# Mutating a minibinder against a DUF5675 domain-containing protein

Target, a DUF5675 domain-containing protein: MELVVLRYNLQNDSTNGMLLQKTSMGYDFLCYTLEDEYRATKVKGETMIPYGCYEIKLRKEGGFHNKYSKRFSDIHDGMLHIVNVPNFEYVLIHCGNTDEHTAGCLLVGDNQENNGLISNGFIGKSSQAYKRIYPPILNALQKEEKVFIEYIHIDSFTNN

Starting binder: MPPIRVYLAKNEKELIEYVLSGAKEAESMSIEKLGKSYAVVLYYRDGSKAIVIVNKKLLEKHIELLEKLR

This is the structural model for those sequences.
Amino acid sequence: MELVVLRYNLQNDSTNGMLLQKTSMGYDFLCYTLEDEYRATKVKGETMIPYGCYEIKLRKEGGFHNKYSKRFSDIHDGMLHIVNVPNFEYVLIHCGNTDEHTAGCLLVGDNQENNGLISNGFIGKSSQAYKRIYPPILNALQKEEKVFIEYIHIDSFTNN
Amino acid sequence: MPPIRVYLAKNEKELIEYVLSGAKEAESMSIEKLGKSYAVVLYYRDGSKAIVIVNKKLLEKHIELLEKLR
């Protein structure tokens, strides 16, 4: 399974993107994403992860895992952990509305403000998007299929 | 949620192919800015969408064709 985070708007305090799945003919749109802002030098809790391709593995420990075991008890079997990120630990795909809680994590949602520059990014309908995108990814990982996620900028994607 | 397909138009041939092929069945089309790039969004009757991502230079070269398809 090959996922892409297509970052299309780097704001002062957040980064807006799209989560896509590669297909033979193109990409399927899964949801919107929200991350911390770009910085040339990492600032703890205020920096998006570096561009690159990372593997996703299940993490069955920690505070998010314990919380989601209760909150999403019908579907949850581990957190989606983006592994081997340089100088980042415990980068997760999870629910949330603002970058203040991301610490390099990937927030997902079905409602995102796309046409305004705001100082703090916001992503809405996060639980709805998470409950939709999580089961197919979990199923792939449970079948021992490798899942990769590539972070790219839309202008690098289009050679701008 | 209705399906949304995304295509990258890396060159003139791909832009024309994706837009002309998609426009045959589309109800409407919009052009939206995404960073320094653009999205040609095709809207279908069943609520599905196709998004053709293209750079500014390639879009501007073909803007007259795209406006005729609207």

The structures and binding effects described here may be plausible, but all are computed rather than measured.

## Step 1: R to K at position 5

Problem: Does it matter which positive side chain sits here, in the binder's first strand?

Solution: Predicted binding is improved, and this design becomes the incumbent, the best so far and the base for further mutations. R5 only grazes target Y27 and D28, whereas K5 rests against D28 and forms a salt bridge. The shorter lysine probably places its charge better. Binder Y7 also gains contact with target M25.

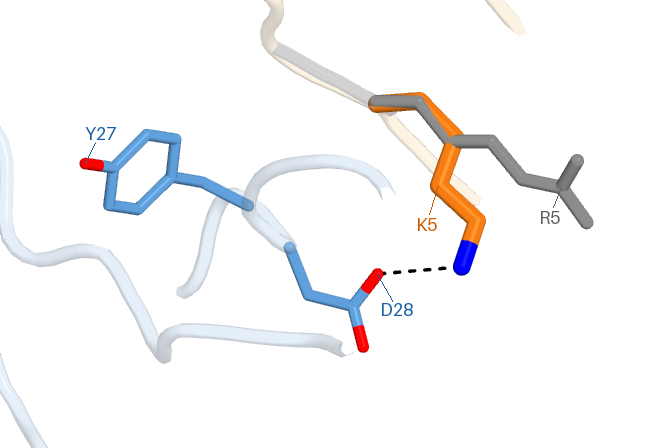
R (gray) to K (orange) at position 5, with target Y27 and D28 (blue). These views use one predicted model apiece and draw its polar contacts as dashes; the text goes by what most predictions agree on, which may be fewer bonds.

## Step 2: K to N at position 5, S to E at position 37

Problem: What if the first strand loses a positive charge while the third gains a negative one?

Solution: The predicted loss is large, and the incumbent stays. No reliable bound arrangement emerges. N5 cannot keep the salt bridge to target D28, and E37 may repel target D155, a hydrogen-bond partner of S37. Either could be responsible.

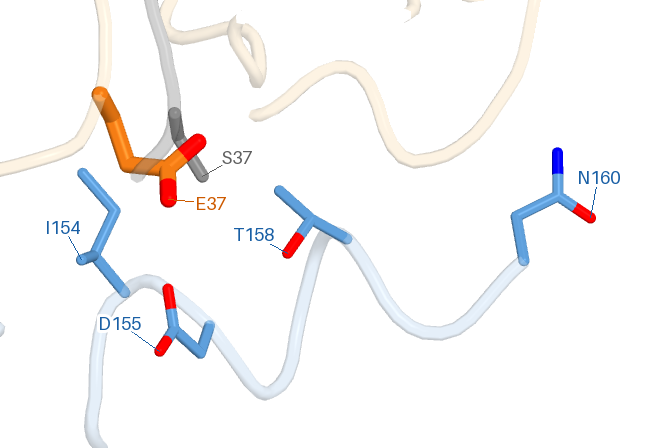
S to E at position 37, with target I154, D155 and T158.

## Step 3: L to I at position 34, G to S at position 35

Problem: How do an earlier side-chain branch in the second strand and a hydroxyl in the following loop fare?

Solution: The pair is predicted to bind more tightly and joins the incumbent. I34 lies against target Y8 and I154, as L34 does. Position 35 trades a backbone hydrogen bond with target Y8 for a hydrogen bond to D155, while binder S37 loses its bond to target T158. The new bond may help, but neither mutation is tested alone.

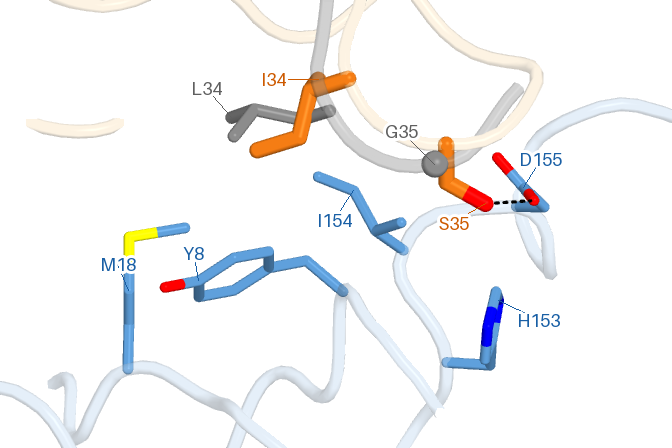
L to I at position 34 and G to S at position 35, with target Y8, I154 and D155.

## Step 4: S to T at position 30

Problem: What does an extra methyl group do in the second strand?

Solution: Predicted binding is essentially unchanged, so S30 stays. Neither residue keeps contact with the target, and a new contact between binder I53 and target F157 brings no evident benefit.

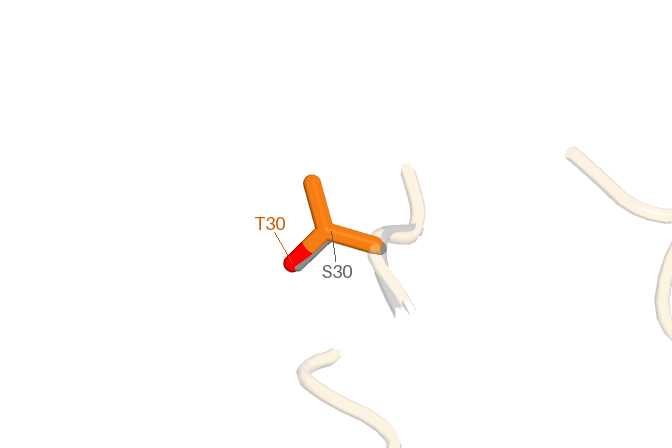
S to T at position 30, with no target residue near enough to draw.

## Step 5: I to R at position 34

Problem: How does a long, charged side chain suit this second-strand site?

Solution: Predicted binding is sharply reduced, and I34 is kept. Arginine hardly reaches target Y8 and I154, and binder K36 loses its backbone hydrogen bond to target D155. This patch appears to need compact, nonpolar packing.

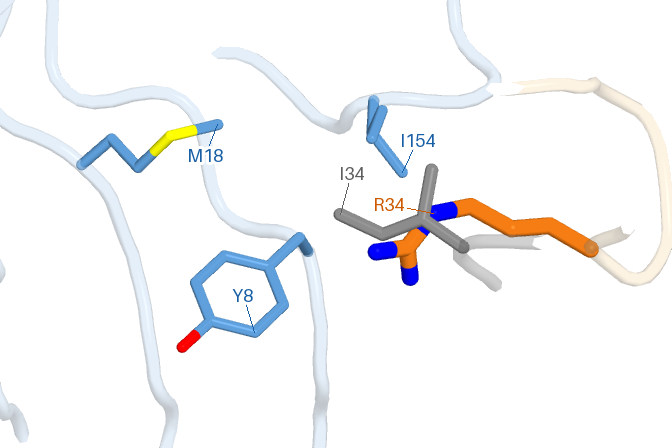
I to R at position 34, with target Y8, M18 and I154.

## Step 6: S to G at position 35, S to N at position 37

Problem: What follows when the loop regains glycine and the third strand takes an amide?

Solution: A large predicted loss follows, so both serines remain. N37 still hydrogen-bonds to target D155 and touches I154, but D155 loses its bonds to binder S35 and to the backbone at positions 36 and 37. The network probably matters more than any single bond.

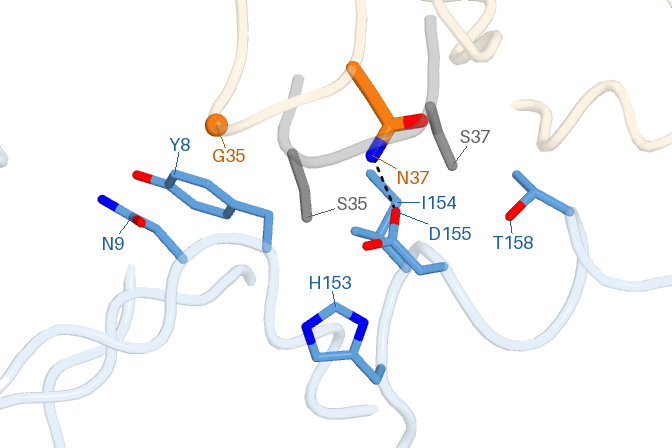
S to G at position 35 and S to N at position 37, with target Y8, I154 and D155.

## Step 7: I to M at position 63

Problem: Does a more flexible side chain in the second helix make a difference?

Solution: Predicted binding stays about level, and the incumbent stands. Neither residue steadily touches the target, although binder I53 again picks up target F157.

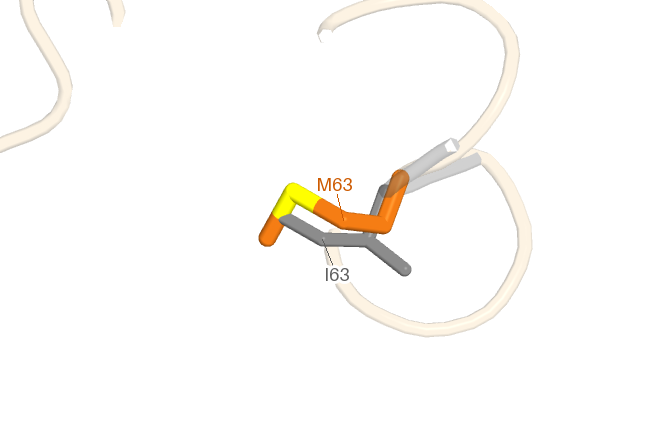
I to M at position 63, with no target residue near enough to draw.

## Step 8: S to E at position 35, K to P at position 36

Problem: What comes of making this loop more acidic and more rigid?

Solution: The design is predicted to bind far more weakly and is dropped. P36 lies against target H153, I154 and D155, but D155 loses its bonds to binder position 35 and the backbone at 36 and 37. Proline has no backbone NH to donate, and glutamate may repel D155, so both could contribute.

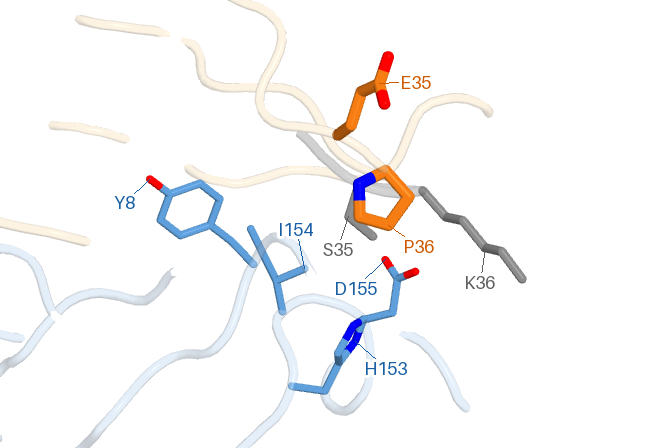
S to E at position 35 and K to P at position 36, with target Y8, H153, I154 and D155.

## Step 9: M to I at position 29

Problem: Isoleucine generally suits strands, so what does it do in the second one?

Solution: There is no appreciable predicted change, and M29 remains. Neither side chain has a lasting target contact, which probably explains the indifference.

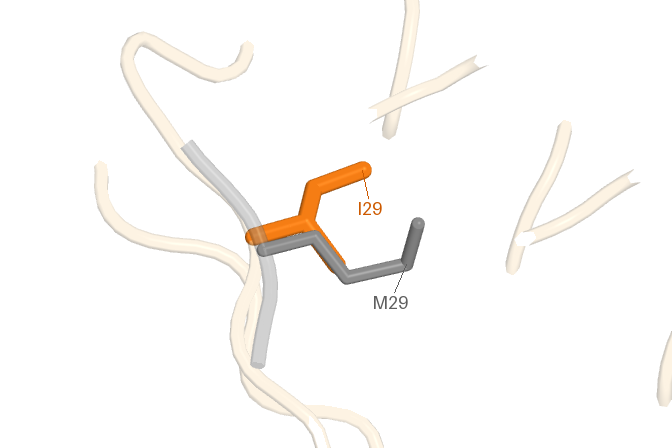
M to I at position 29, with no target residue near enough to draw.

## Step 10: M to F at position 1, L to N at position 58

Problem: How do an aromatic first residue and a more polar second helix fare together?

Solution: Predicted binding is about the same, and neither is adopted. Position 1 exchanges contact with target F29 for R132, while position 58 stays out of the interface. Binder K5 adds hydrogen bonds to target T23 and the M25 backbone, without a net predicted gain.

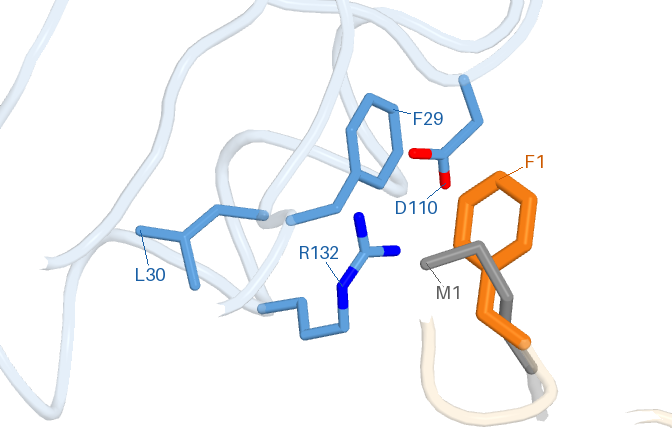
M to F at position 1, with target F29 and R132.

## Step 11: N to L at position 55

Problem: What if a loop amide gives way to a hydrocarbon of similar size?

Solution: Predicted binding is reduced, so N55 stays. Both residues rest against target T158, and the contacts leave the loss unexplained. Asparagine can hydrogen-bond to the T158 backbone, as in the starting design, which might favor it.

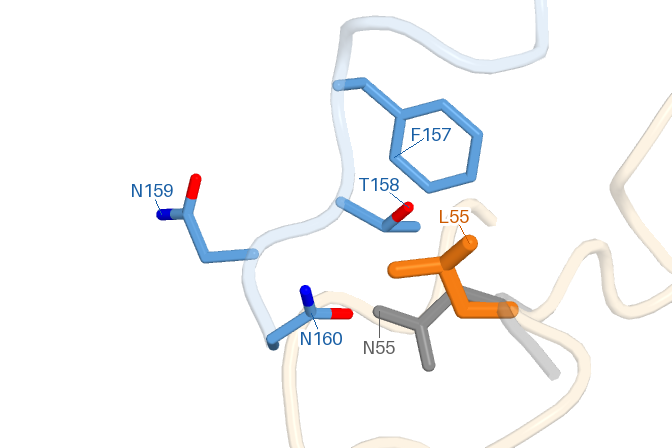
N to L at position 55, with target F157, T158 and N159.

## Step 12: M to K at position 1, V to A at position 6

Problem: What do an N-terminal lysine and a smaller first-strand side chain bring?

Solution: They bring a large predicted loss and are discarded. K1 gives up target F29 and sits near the like charge of target R132. A6 keeps the contact with target L20 and the backbone bond with Y27, but offers less nonpolar surface. Repulsion, thinner packing or both may outweigh binder S37's regained bond to target T158.

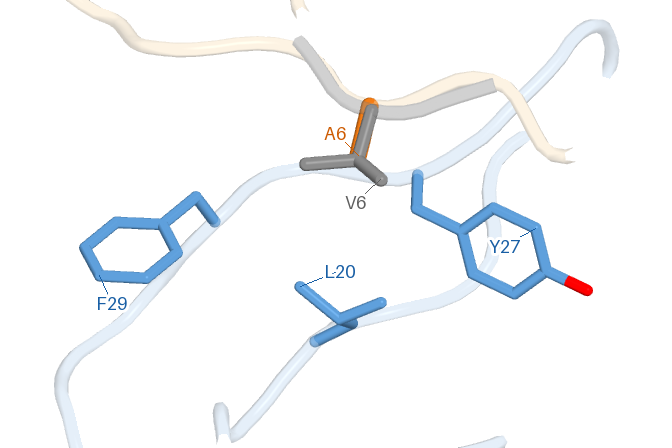
V to A at position 6, with target L20, Y27 and F29.

## Step 13: Y to F at position 18

Problem: Does removing a hydroxyl from the first helix matter?

Solution: Predicted binding is effectively unchanged, and Y18 is retained. Either ring only brushes target M25, so the hydroxyl seems to add little.

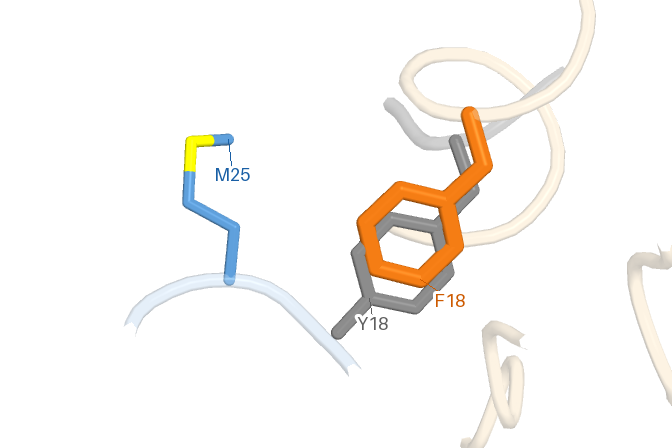
Y to F at position 18, with target M25.

## Step 14: I to L at position 4, K to E at position 10

Problem: What results from an isomer swap in the first strand and a charge reversal in the next loop?

Solution: The pair is predicted to bind more weakly, and the incumbent holds. L4 preserves the packing and backbone bond with target F29, but E10 largely loses K10's contact with target F157. That is a plausible cause, though leucine's shape may also count. Extra hydrogen bonds from binder K5 and S37 do not compensate.

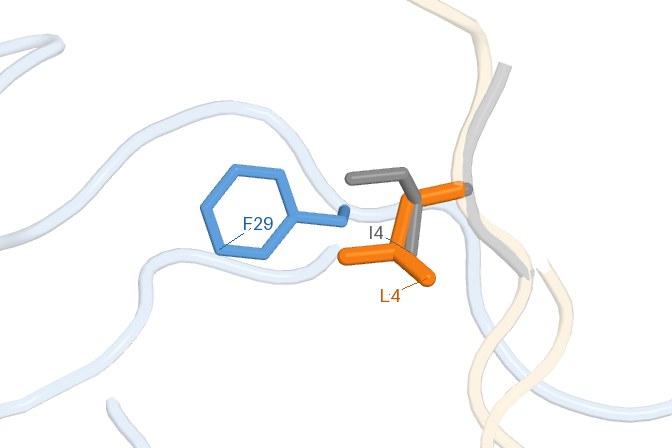
I to L at position 4, with target F29.

## Step 15: V to G at position 6, L to I at position 8

Problem: How does the first strand respond to losing one side chain and reshaping another?

Solution: Predicted binding is greatly reduced, so neither is kept, and the binder cannot be placed with confidence. In the incumbent, V6 covers target L20, and L8 meets target Y27 and F157. Glycine removes packing surface and may loosen the strand, but its effect cannot be separated from that of I8.

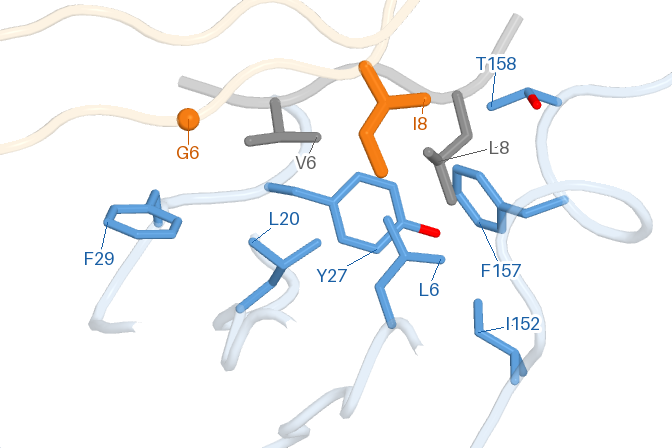
V to G at position 6 and L to I at position 8, with target L20, Y27 and F157.

## Step 16: I to L at position 34, N to P at position 55

Problem: What happens when leucine returns to the second strand alongside a loop proline?

Solution: A large predicted loss leaves the incumbent in place. L34 keeps target I154 but loses Y8, and binder S35 loses its bond to target D155. P55 touches target F157 as well as T158, yet lacks asparagine's polar side chain. Either mutation could be at fault.

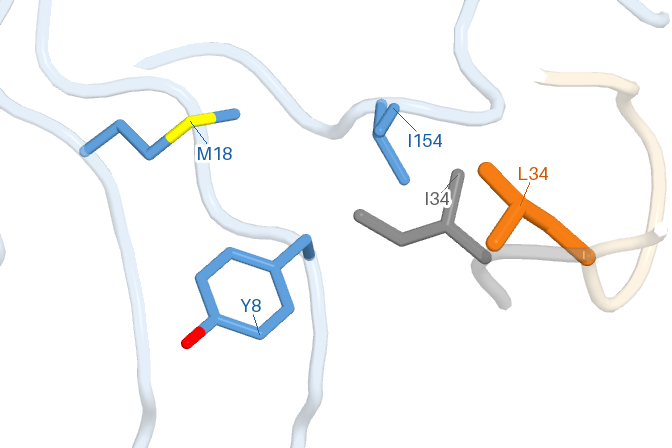
I to L at position 34, with target Y8, M18 and I154.

## Step 17: I to L at position 34, S to H at position 37

Problem: And if that leucine comes with a third-strand histidine instead?

Solution: Predicted binding is much reduced, and the pair is set aside. The binder shifts, with L34 meeting target Y8 and M18, and H37 leaning on target I154 without serine's bonds to D155. Binder Y7 and L8 lose their packing on target M25, G26 and Y27, despite new contacts elsewhere. Histidine may be too bulky for the D155 network.

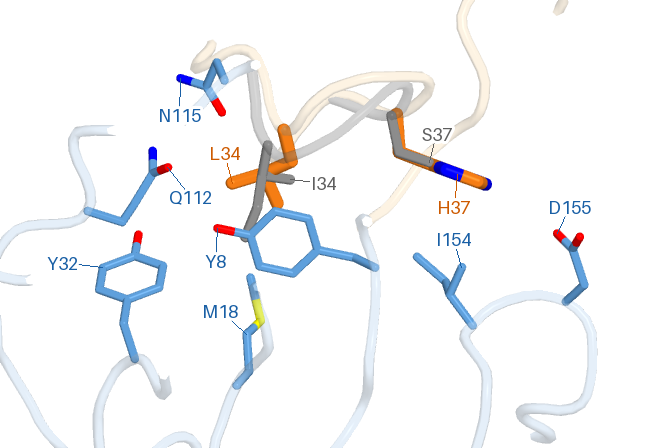
I to L at position 34 and S to H at position 37, with the old binder overlaid on the new pose beside target Y8, M18, I154 and D155.

## Step 18: L to F at position 15, S to M at position 21

Problem: What do two larger, nonpolar side chains do in the first helix?

Solution: They give a predicted gain, and both enter the incumbent. Unlike serine, M21 reaches target M25, and binder K5 adds a hydrogen bond to target T23. Position 15 has no steady target contact either way. Packing between the methionines is the likelier explanation, although F15 could help indirectly.

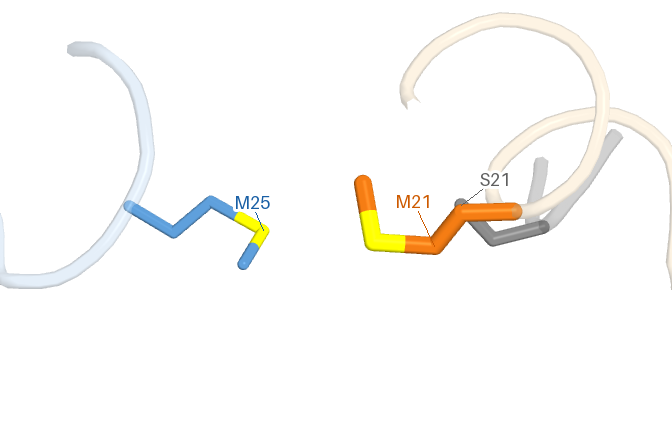
S to M at position 21, with target M25.

## What this target wants from a binder

The best design combines steps 1, 3 and 18 and is predicted to bind far more tightly than the start, with a confidently modelled interface.

Final binder: MPPIKVYLAKNEKEFIEYVLMGAKEAESMSIEKISKSYAVVLYYRDGSKAIVIVNKKLLEKHIELLEKLR

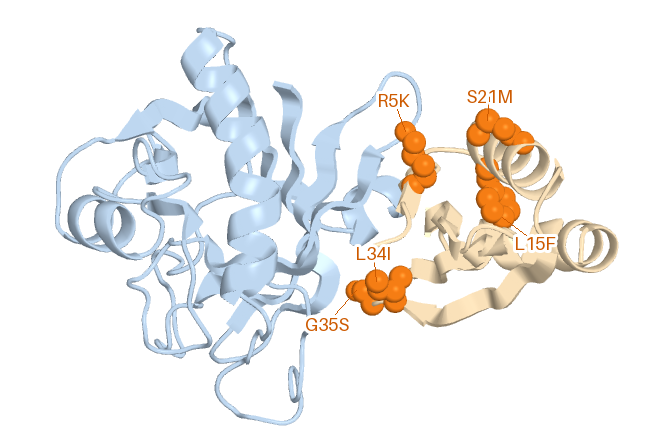
The final complex, with the target pale blue, the binder pale orange and side chains that differ from the start as orange spheres.

The predictions favor a first strand whose I4 and V6 pair with the backbone of target F29 and Y27. Nonpolar side chains at binder positions 4, 6 and 8 cover target F29, L20, L6, Y27 and F157. Lysine suits position 5, opposite target D28, and apparently position 10, against target F157. Binder Y7 and M21 supply packing for target M25.

They also favor a branched, nonpolar residue at binder position 34 against target Y8 and I154, followed by S35, K36 and S37, which hold target D155 through side-chain and backbone hydrogen bonds. Nearby, binder I53 meets target I154, and polar N55 bonds to the backbone of target T158.

The predictions argue against arginine at position 34 and leucine at 55. Less certainly, since the mutations come in pairs, they disfavor bulk, acid or proline at positions 35 to 37, a smaller residue at 6, and positive charge near target R132. Conservative mutations away from the interface make little predicted difference.